The target is dihydroneopterin triphosphate 2'-epimerase from an unclassified Candidatus Omnitrophota bacterium.

Target sequence: MTTITIKNLKVKTIIGTNSYERKNKQEIIINIDFTYDDSIASTSDNLKDAVNYKEIENTVKAFCENSQFYLLERLSTSLIDLIMENRVIIETAVQIEKPNALSHSDSVSITKTRKRA

Starting minibinder: MSAEERVAEAKRVIKKLKKYYSEKVIKNFEKRLRKIEKAIKKGDSASYEWSIRIFLKYLKILLEDAENQ

Co-folded model of the target and the binder:
């Protein structure tokens, strides 16, 4: 089993409920951990036997750039649904951070984890 | 559902998305789908099976979100 981390993926999206947020994209920071069985890829040294983390990054970035969700809960659920369509992935954790969402804190973030049943 | 059937469904979903997204965004979706179609034509089953499943899911989530707004 191996876990790949895509760390601090920065993307601009429409997220939040207030009027400014509906009209202006804001930068969010996304961290993704996904776990898969690498028993073949770790032995074969063949790219086709591994998860394509570049495609995951590109897909997540494009999805967020084209989305306009109100809630971090909805966005995080959608990202996990999307990533878990890759059936070799057995577990995914997604953290989404809004760095400027709070007046007295550095950021707010949501973390969502799903394991394949 | 076959990869060809998923491509056909993706085309139908993109057509519905035209109500909610700019021509530029729609052209980008169509460009991604054409890349997947080329991979299917080459017979690279491992590559296109994953790509078409994820892309169709992505399009369906966007459509569901747009229709519920």
């Amino acid at each position: 089993m191996t876990t790949i981390t895509i760390k601090n993926l920065k993307v601009k999206t429409i997220i939040g409920t207030n009027s400014y947020e509906r009209k202006n994209k804001q930068e969010i920071i996304i961290n993704i951990d996904f776990t898969y069985d690498d028993s073949i890829a770790s032995t074969s040294d063949n790219l086709k036997d591994a998860v394509n983390y570049k495609e995951i990054e590109n897909t997540v970035k494009a999805f967020c750039e084209n989305s306009q969700f109100y809630l971090l809960e909805r966005l995080s659920t959608s990202l996990i649904d999307l990533i878990m369509e890759n059936r070799v992935i057995i577990e995914t954790a997604v953290q989404i951070e809004k760095p400027n969402a709070l007046s007295h804190s550095d950021s707010v973030s949501i973390t969502k984890t799903r394991k394949r049943a | 559902m076959s990869a060809e059937e998923r491509v056909a469904e993706a085309k139908r979903v993109i057509k519905k998305l035209k109500k909610y997204y700019s021509e530029k965004v729609i052209k980008n979706f169509e460009k991604r789908l054409r890349k997947i179609e080329k991979a299917i034509k080459k017979g690279d089953s491992a590559s296109y099976e994953w790509s078409i499943r994820i892309f169709l899911k992505y399009l369906k989530i966007l459509l569901e979100d747009a229709e519920n707004q």

Every structure and every gain or loss in binding described here is a computed prediction, with no measurement to confirm it.

## Variant 1: R53D

R53, on the binder's third helix, forms a salt bridge with target E85 and also lies against the like-charged target R87. The mutation R53D reverses its charge.

The variant ranks level with the reference, the best design so far, which for now is the starting sequence. D53 only grazes E85. Losing an attraction and a repulsion together may leave little net change.

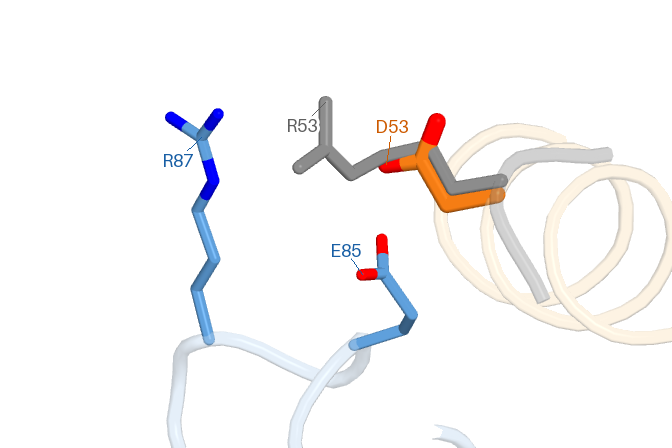
Binder mutation R53D near target E85 and R87, with the old side chain in gray, the new one in orange and target residues in blue. In every panel, a dashed line is a polar contact in that particular model; the description keeps to bonds found in a majority of the models.

## Variant 2: L62F

L62, further along the same binder helix, rests against target F63 and N66. L62F puts a larger, aromatic side chain there.

The score does not separate the two designs, so leucine stays. F62 keeps both contacts and reaches target S67. Binder Y58 gains a hydrogen bond to the backbone of target A62, while binder Y21 loses one to the backbone of target N66. The ring seems to fit, with gains and losses roughly cancelling.

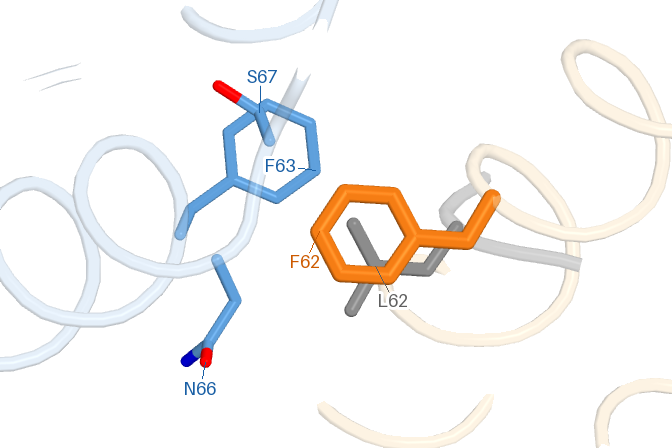
Binder L62F with target F63, N66 and S67.

## Variant 3: I61R

Binder I61, also on the third helix, sits against F63 and S78, both on target helices. I61R swaps this compact hydrophobic residue for a long, charged one.

By the model, the variant is less likely to bind, and it has no reliable placement on the target. A charged group is probably a poor match for the nonpolar ring of F63, and the nearby target R74 may repel it.

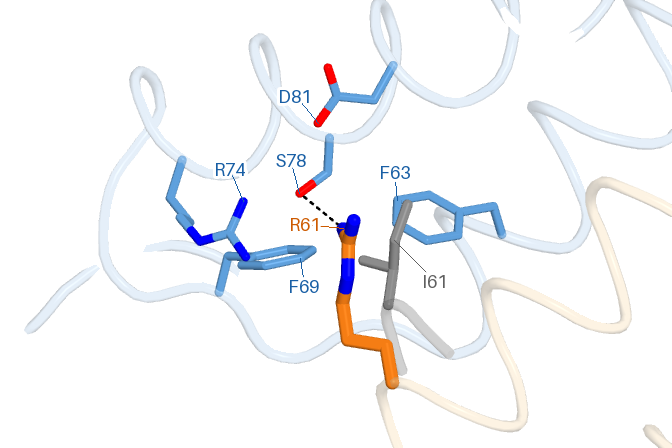
Binder I61R among target F63, F69, R74, S78 and D81.

## Variant 4: I54V

I54 lies on the binder's third helix between target T59 and E85. I54V shortens it by one carbon.

The ranking is essentially unchanged, and isoleucine is kept. V54 touches target L82 and E85, leaving T59. Binder K57 picks up a salt bridge with E85, and binder Y58 a hydrogen bond to the backbone of target A62. The site appears able to accommodate either branched side chain.

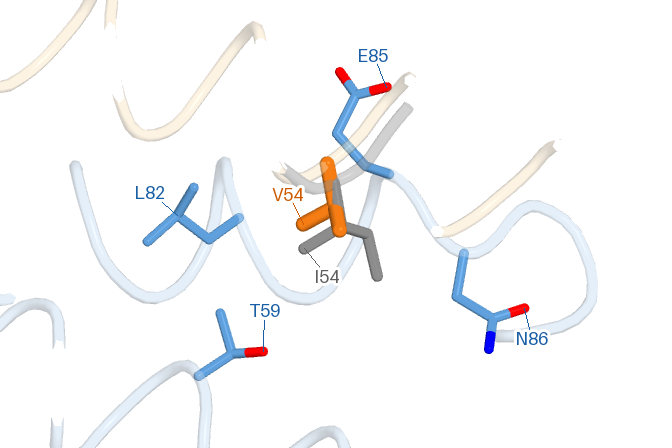
Binder I54V with target T59, L82, E85 and N86.

## Variant 5: R53Q

R53Q replaces the binder arginine that pairs with target E85 and leans on target R87 with a neutral, polar glutamine.

The model finds this about as likely to bind as the reference, which stands. Q53 makes only a glancing contact with E85, and Q69 at the binder's tip now touches target Y70. As with aspartate, the salt bridge seems dispensable when the like-charge contact goes with it.

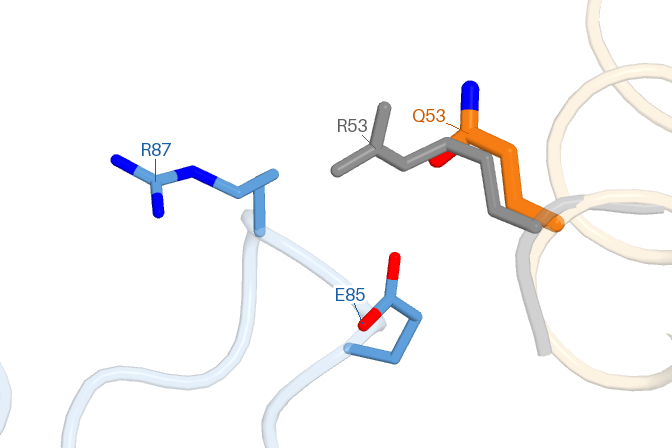
Binder R53Q beside target E85 and R87.

## Variant 6: I61F

I61F keeps the binder's contact point with target F63 and S78 hydrophobic, but enlarges it to an aromatic ring.

This variant is inferior by the score, and the model cannot settle on a bound arrangement. With arginine also disfavored here, the simplest inference is that space is limited and hydrophobicity alone is not enough.

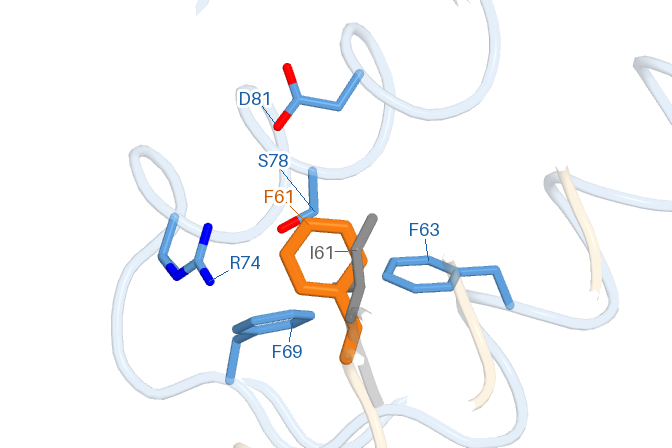
Binder I61F among target F63, F69, R74, S78 and D81.

## Variant 7: D65R

D65, near the end of the binder's third helix, lies against F69 in a target loop. D65R exchanges a short, negative side chain for a long, positive one.

The variant ranks lower, and its position on the target is too uncertain to read contacts from. Arginine may be too long to sit against this loop, or its charge may be unwelcome near target R22.

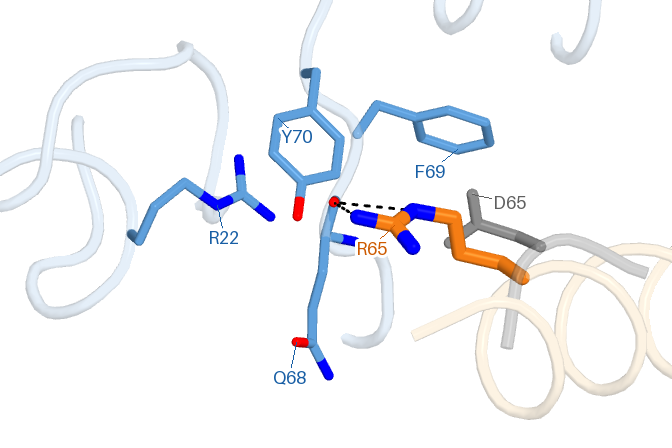
Binder D65R with target R22, Q68, F69 and Y70.

## Variant 8: Y58R

Binder Y58, in the middle of the third helix, covers target A62 and F63 and hydrogen bonds to target N66. Y58R trades its ring for a flexible, charged side chain.

By the score it is a tie, and tyrosine remains. R58 lies along target T59, F63 and L82, with no bond to N66, while binder Q69 touches target Y70. Arginine's carbon chain can probably supply some of the ring's packing, and the hydrogen bond may be worth little.

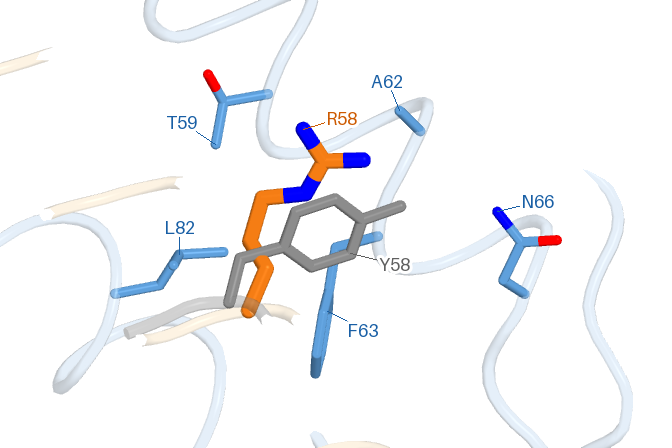
Binder Y58R with target T59, A62, F63, N66 and L82.

## Variant 9: R32H

R32 projects from the binder's second helix and just brushes target T59. R32H substitutes a shorter histidine.

The variant ranks alongside the reference and is not adopted. H32 makes no consistent contact with the target, which suggests that the arginine contributes little in this design.

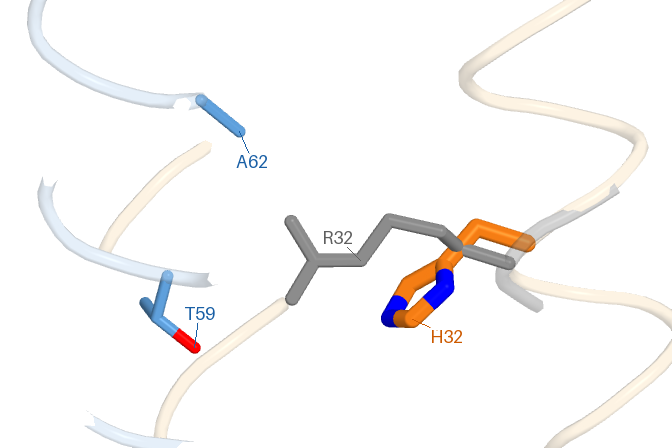
Binder R32H near target T59 and A62.

## Variant 10: L62N

L62N turns the binder leucine resting on target F63 and N66 into asparagine, which is similar in shape but polar.

The model judges this variant less likely to bind and finds no dependable pose for it. Since phenylalanine is tolerated here, the position probably needs a nonpolar surface against F63. An amide would give up favorable interactions with water to sit there.

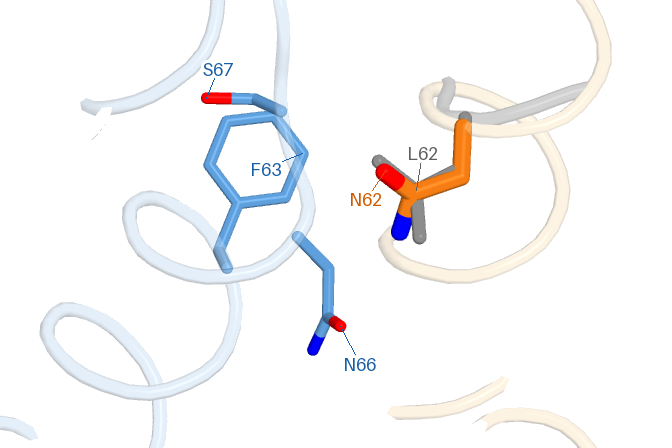
Binder L62N, overlaid on the reference pose, with target F63, N66 and S67.

## Variant 11: Y21E

Y21, in a binder loop, presses against target N66 and hydrogen bonds to its backbone. Y21E replaces it with negatively charged glutamate.

The result is inferior by the score, with no trustworthy bound structure. Glutamate has neither the ring's broad surface nor a hydroxyl to donate a hydrogen bond. The bond alone is unlikely to explain the drop, because L62F loses it without a net penalty, so the missing ring or the new charge may matter more.

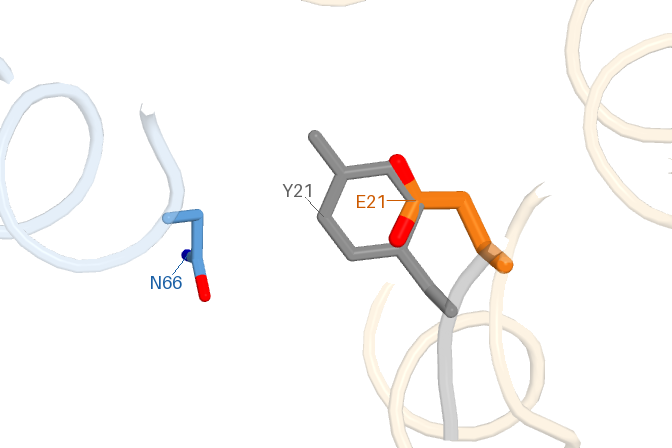
Binder Y21E next to target N66.

## Variant 12: I61L

Binder I61 contacts target F63 and S78. I61L keeps its size and hydrophobicity but moves the branch point one carbon away from the backbone.

This variant ranks higher and becomes the reference. L61 holds both contacts and adds target L82. Further along, binder D65 now touches target Q68 and hydrogen bonds to its backbone, and binder Q69 hydrogen bonds to target R22. Leucine probably fits a space that suits neither arginine nor phenylalanine, and its greater preference for helices may help seat the end of the binder.

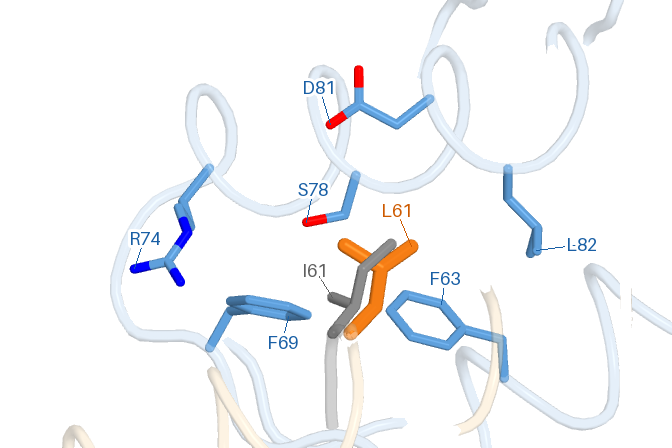
Binder I61L among target F63, F69, R74, S78, D81 and L82.

## Variant 13: A46T

A46, early in the binder's third helix, has no persistent contact with the target. A46T adds a methyl and a hydroxyl group to it.

Against the new reference, the variant is less likely to bind, by the model, and its pose is unresolved. The contacts offer no explanation. Threonine is less favorable in helices than alanine, so the cost may lie within the binder itself.

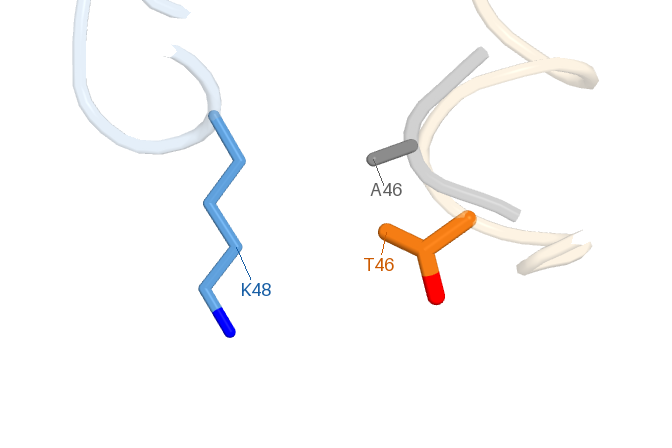
Binder A46T, overlaid on the reference pose, near target K48.

## Variant 14: R53K

Binder R53 still bridges to target E85 while lying close to target R87. R53K keeps the positive charge but carries it on a lysine.

The variant ranks lower, and the model cannot place it with confidence. Lysine might retain the repulsion from R87 while pairing less well with E85, whereas aspartate and glutamine shed both interactions. That is tentative, especially as those two were tested before I61L.

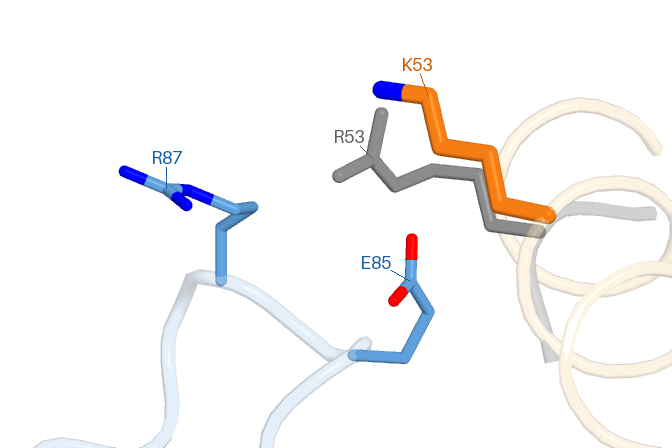
Binder R53K beside target E85 and R87.

## Variant 15: D65N

In the current reference, binder D65 lies along the target loop of S67, Q68 and F69 and hydrogen bonds to the Q68 backbone. D65N removes its charge while preserving its size.

By the model, this variant is far more likely to bind, and it takes over as the reference. N65 keeps the backbone bond and the contact with F69, and adds a hydrogen bond to the Q68 side chain. Binder K57 loses touch with target D81. An amide can both donate and accept hydrogen bonds and is easier to bury than a charge, which may be why asparagine suits this loop better than aspartate or arginine.

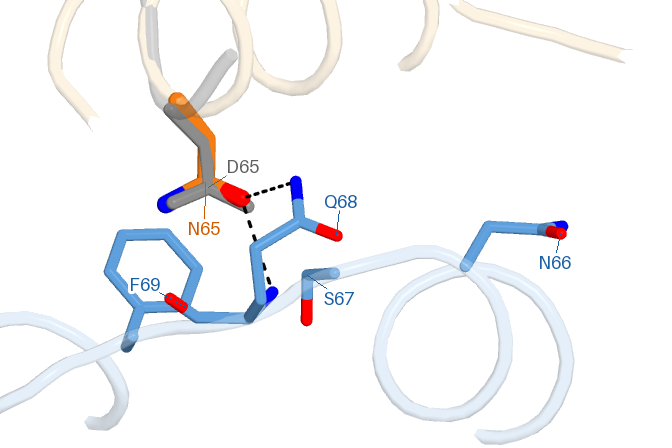
Binder D65N with target N66, S67, Q68 and F69.

## Variant 16: Y58F

Binder Y58 now packs against target T59, A62, F63 and L82, and still hydrogen bonds to target N66. Y58F removes only its hydroxyl.

The variant is superior by the score, by a wide margin, and is the new reference. F58 gives up the hydrogen bond but retains all four packing partners. Binder N65 gains packing against target Q68, while binder L61 loses its contact with target L82. This largely nonpolar patch probably prefers a side chain with no polar group to bury. That fits the earlier tie between tyrosine and arginine, which both carry one.

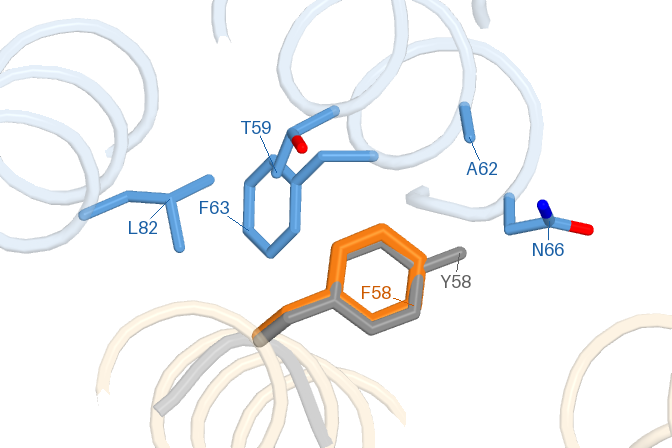
Binder Y58F with target T59, A62, F63, N66 and L82.

## Variant 17: S47Q

S47, early in the binder's third helix, makes no lasting contact with the target. S47Q gives it a longer polar side chain.

The variant ranks about the same as the reference, so serine stays. Q47 forms hydrogen bonds to the backbone of target K48 and A50. Meanwhile, binder W50 loses its hydrogen bond to target N86, and binder F58 its contact with target L82. The new bonds at the rim seem to be offset by these losses.

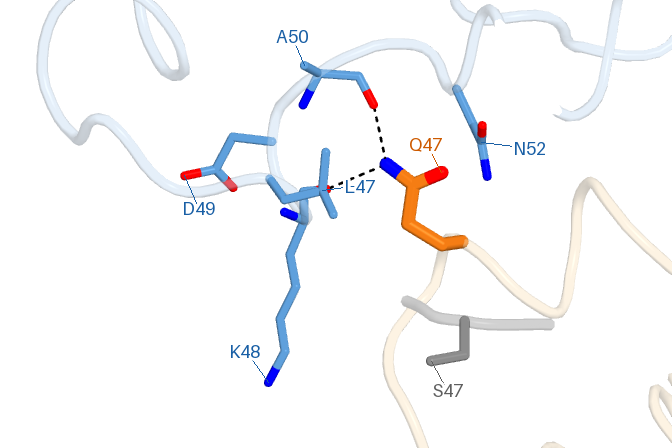
Binder S47Q with target L47, K48, D49, A50 and N52.

## What this target wants

The best design carries I61L, D65N and Y58F. It ranks far higher than the starting sequence, and its predicted interface is confident.

Final sequence: MSAEERVAEAKRVIKKLKKYYSEKVIKNFEKRLRKIEKAIKKGDSASYEWSIRIFLKFLKLLLENAENQ

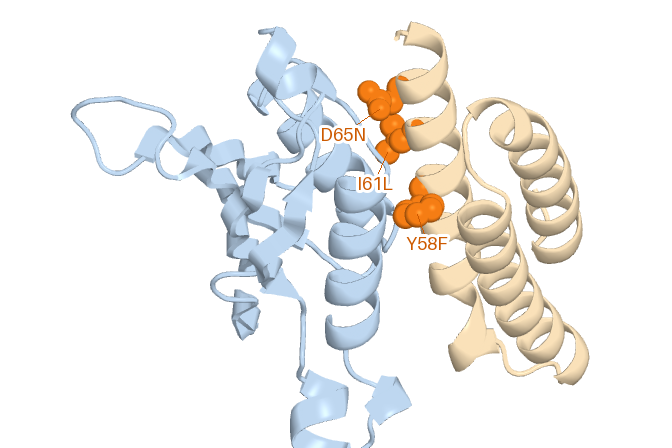
The final complex, with the target in pale blue, the binder in pale orange and the side chains that differ from the start as orange spheres.

The predictions favor a nonpolar core on the binder's third helix, built around target F63. That means phenylalanine at binder position 58, leucine at 61, and leucine or phenylalanine at 62, with isoleucine or valine at 54 beside target L82. At the target's Q68 loop, they favor a short, neutral amide at binder position 65. Binder Y21 is best kept against target N66.

Around this core, the final model has hydrogen bonds from binder R32, W50, S51 and Q69 to target T59, N86, E55 and R22, respectively. Binder E64 forms a salt bridge with target R74, and binder K57 packs against target L82 and E85. Of these binder residues only R32 was varied, with little effect, so the importance of the others is untested.

In the binder, the predictions argue against a bulky or charged residue at 61, asparagine at 62, a charge at 65, glutamate at 21 and threonine at 46. Position 53 tolerates aspartate or glutamine, but lysine is disfavored. An extra hydrogen bond at the rim brings no predicted gain by itself, and the largest gains come from small changes that match polarity to the surface: removing a charge at the target's loop and a hydroxyl at its hydrophobic patch.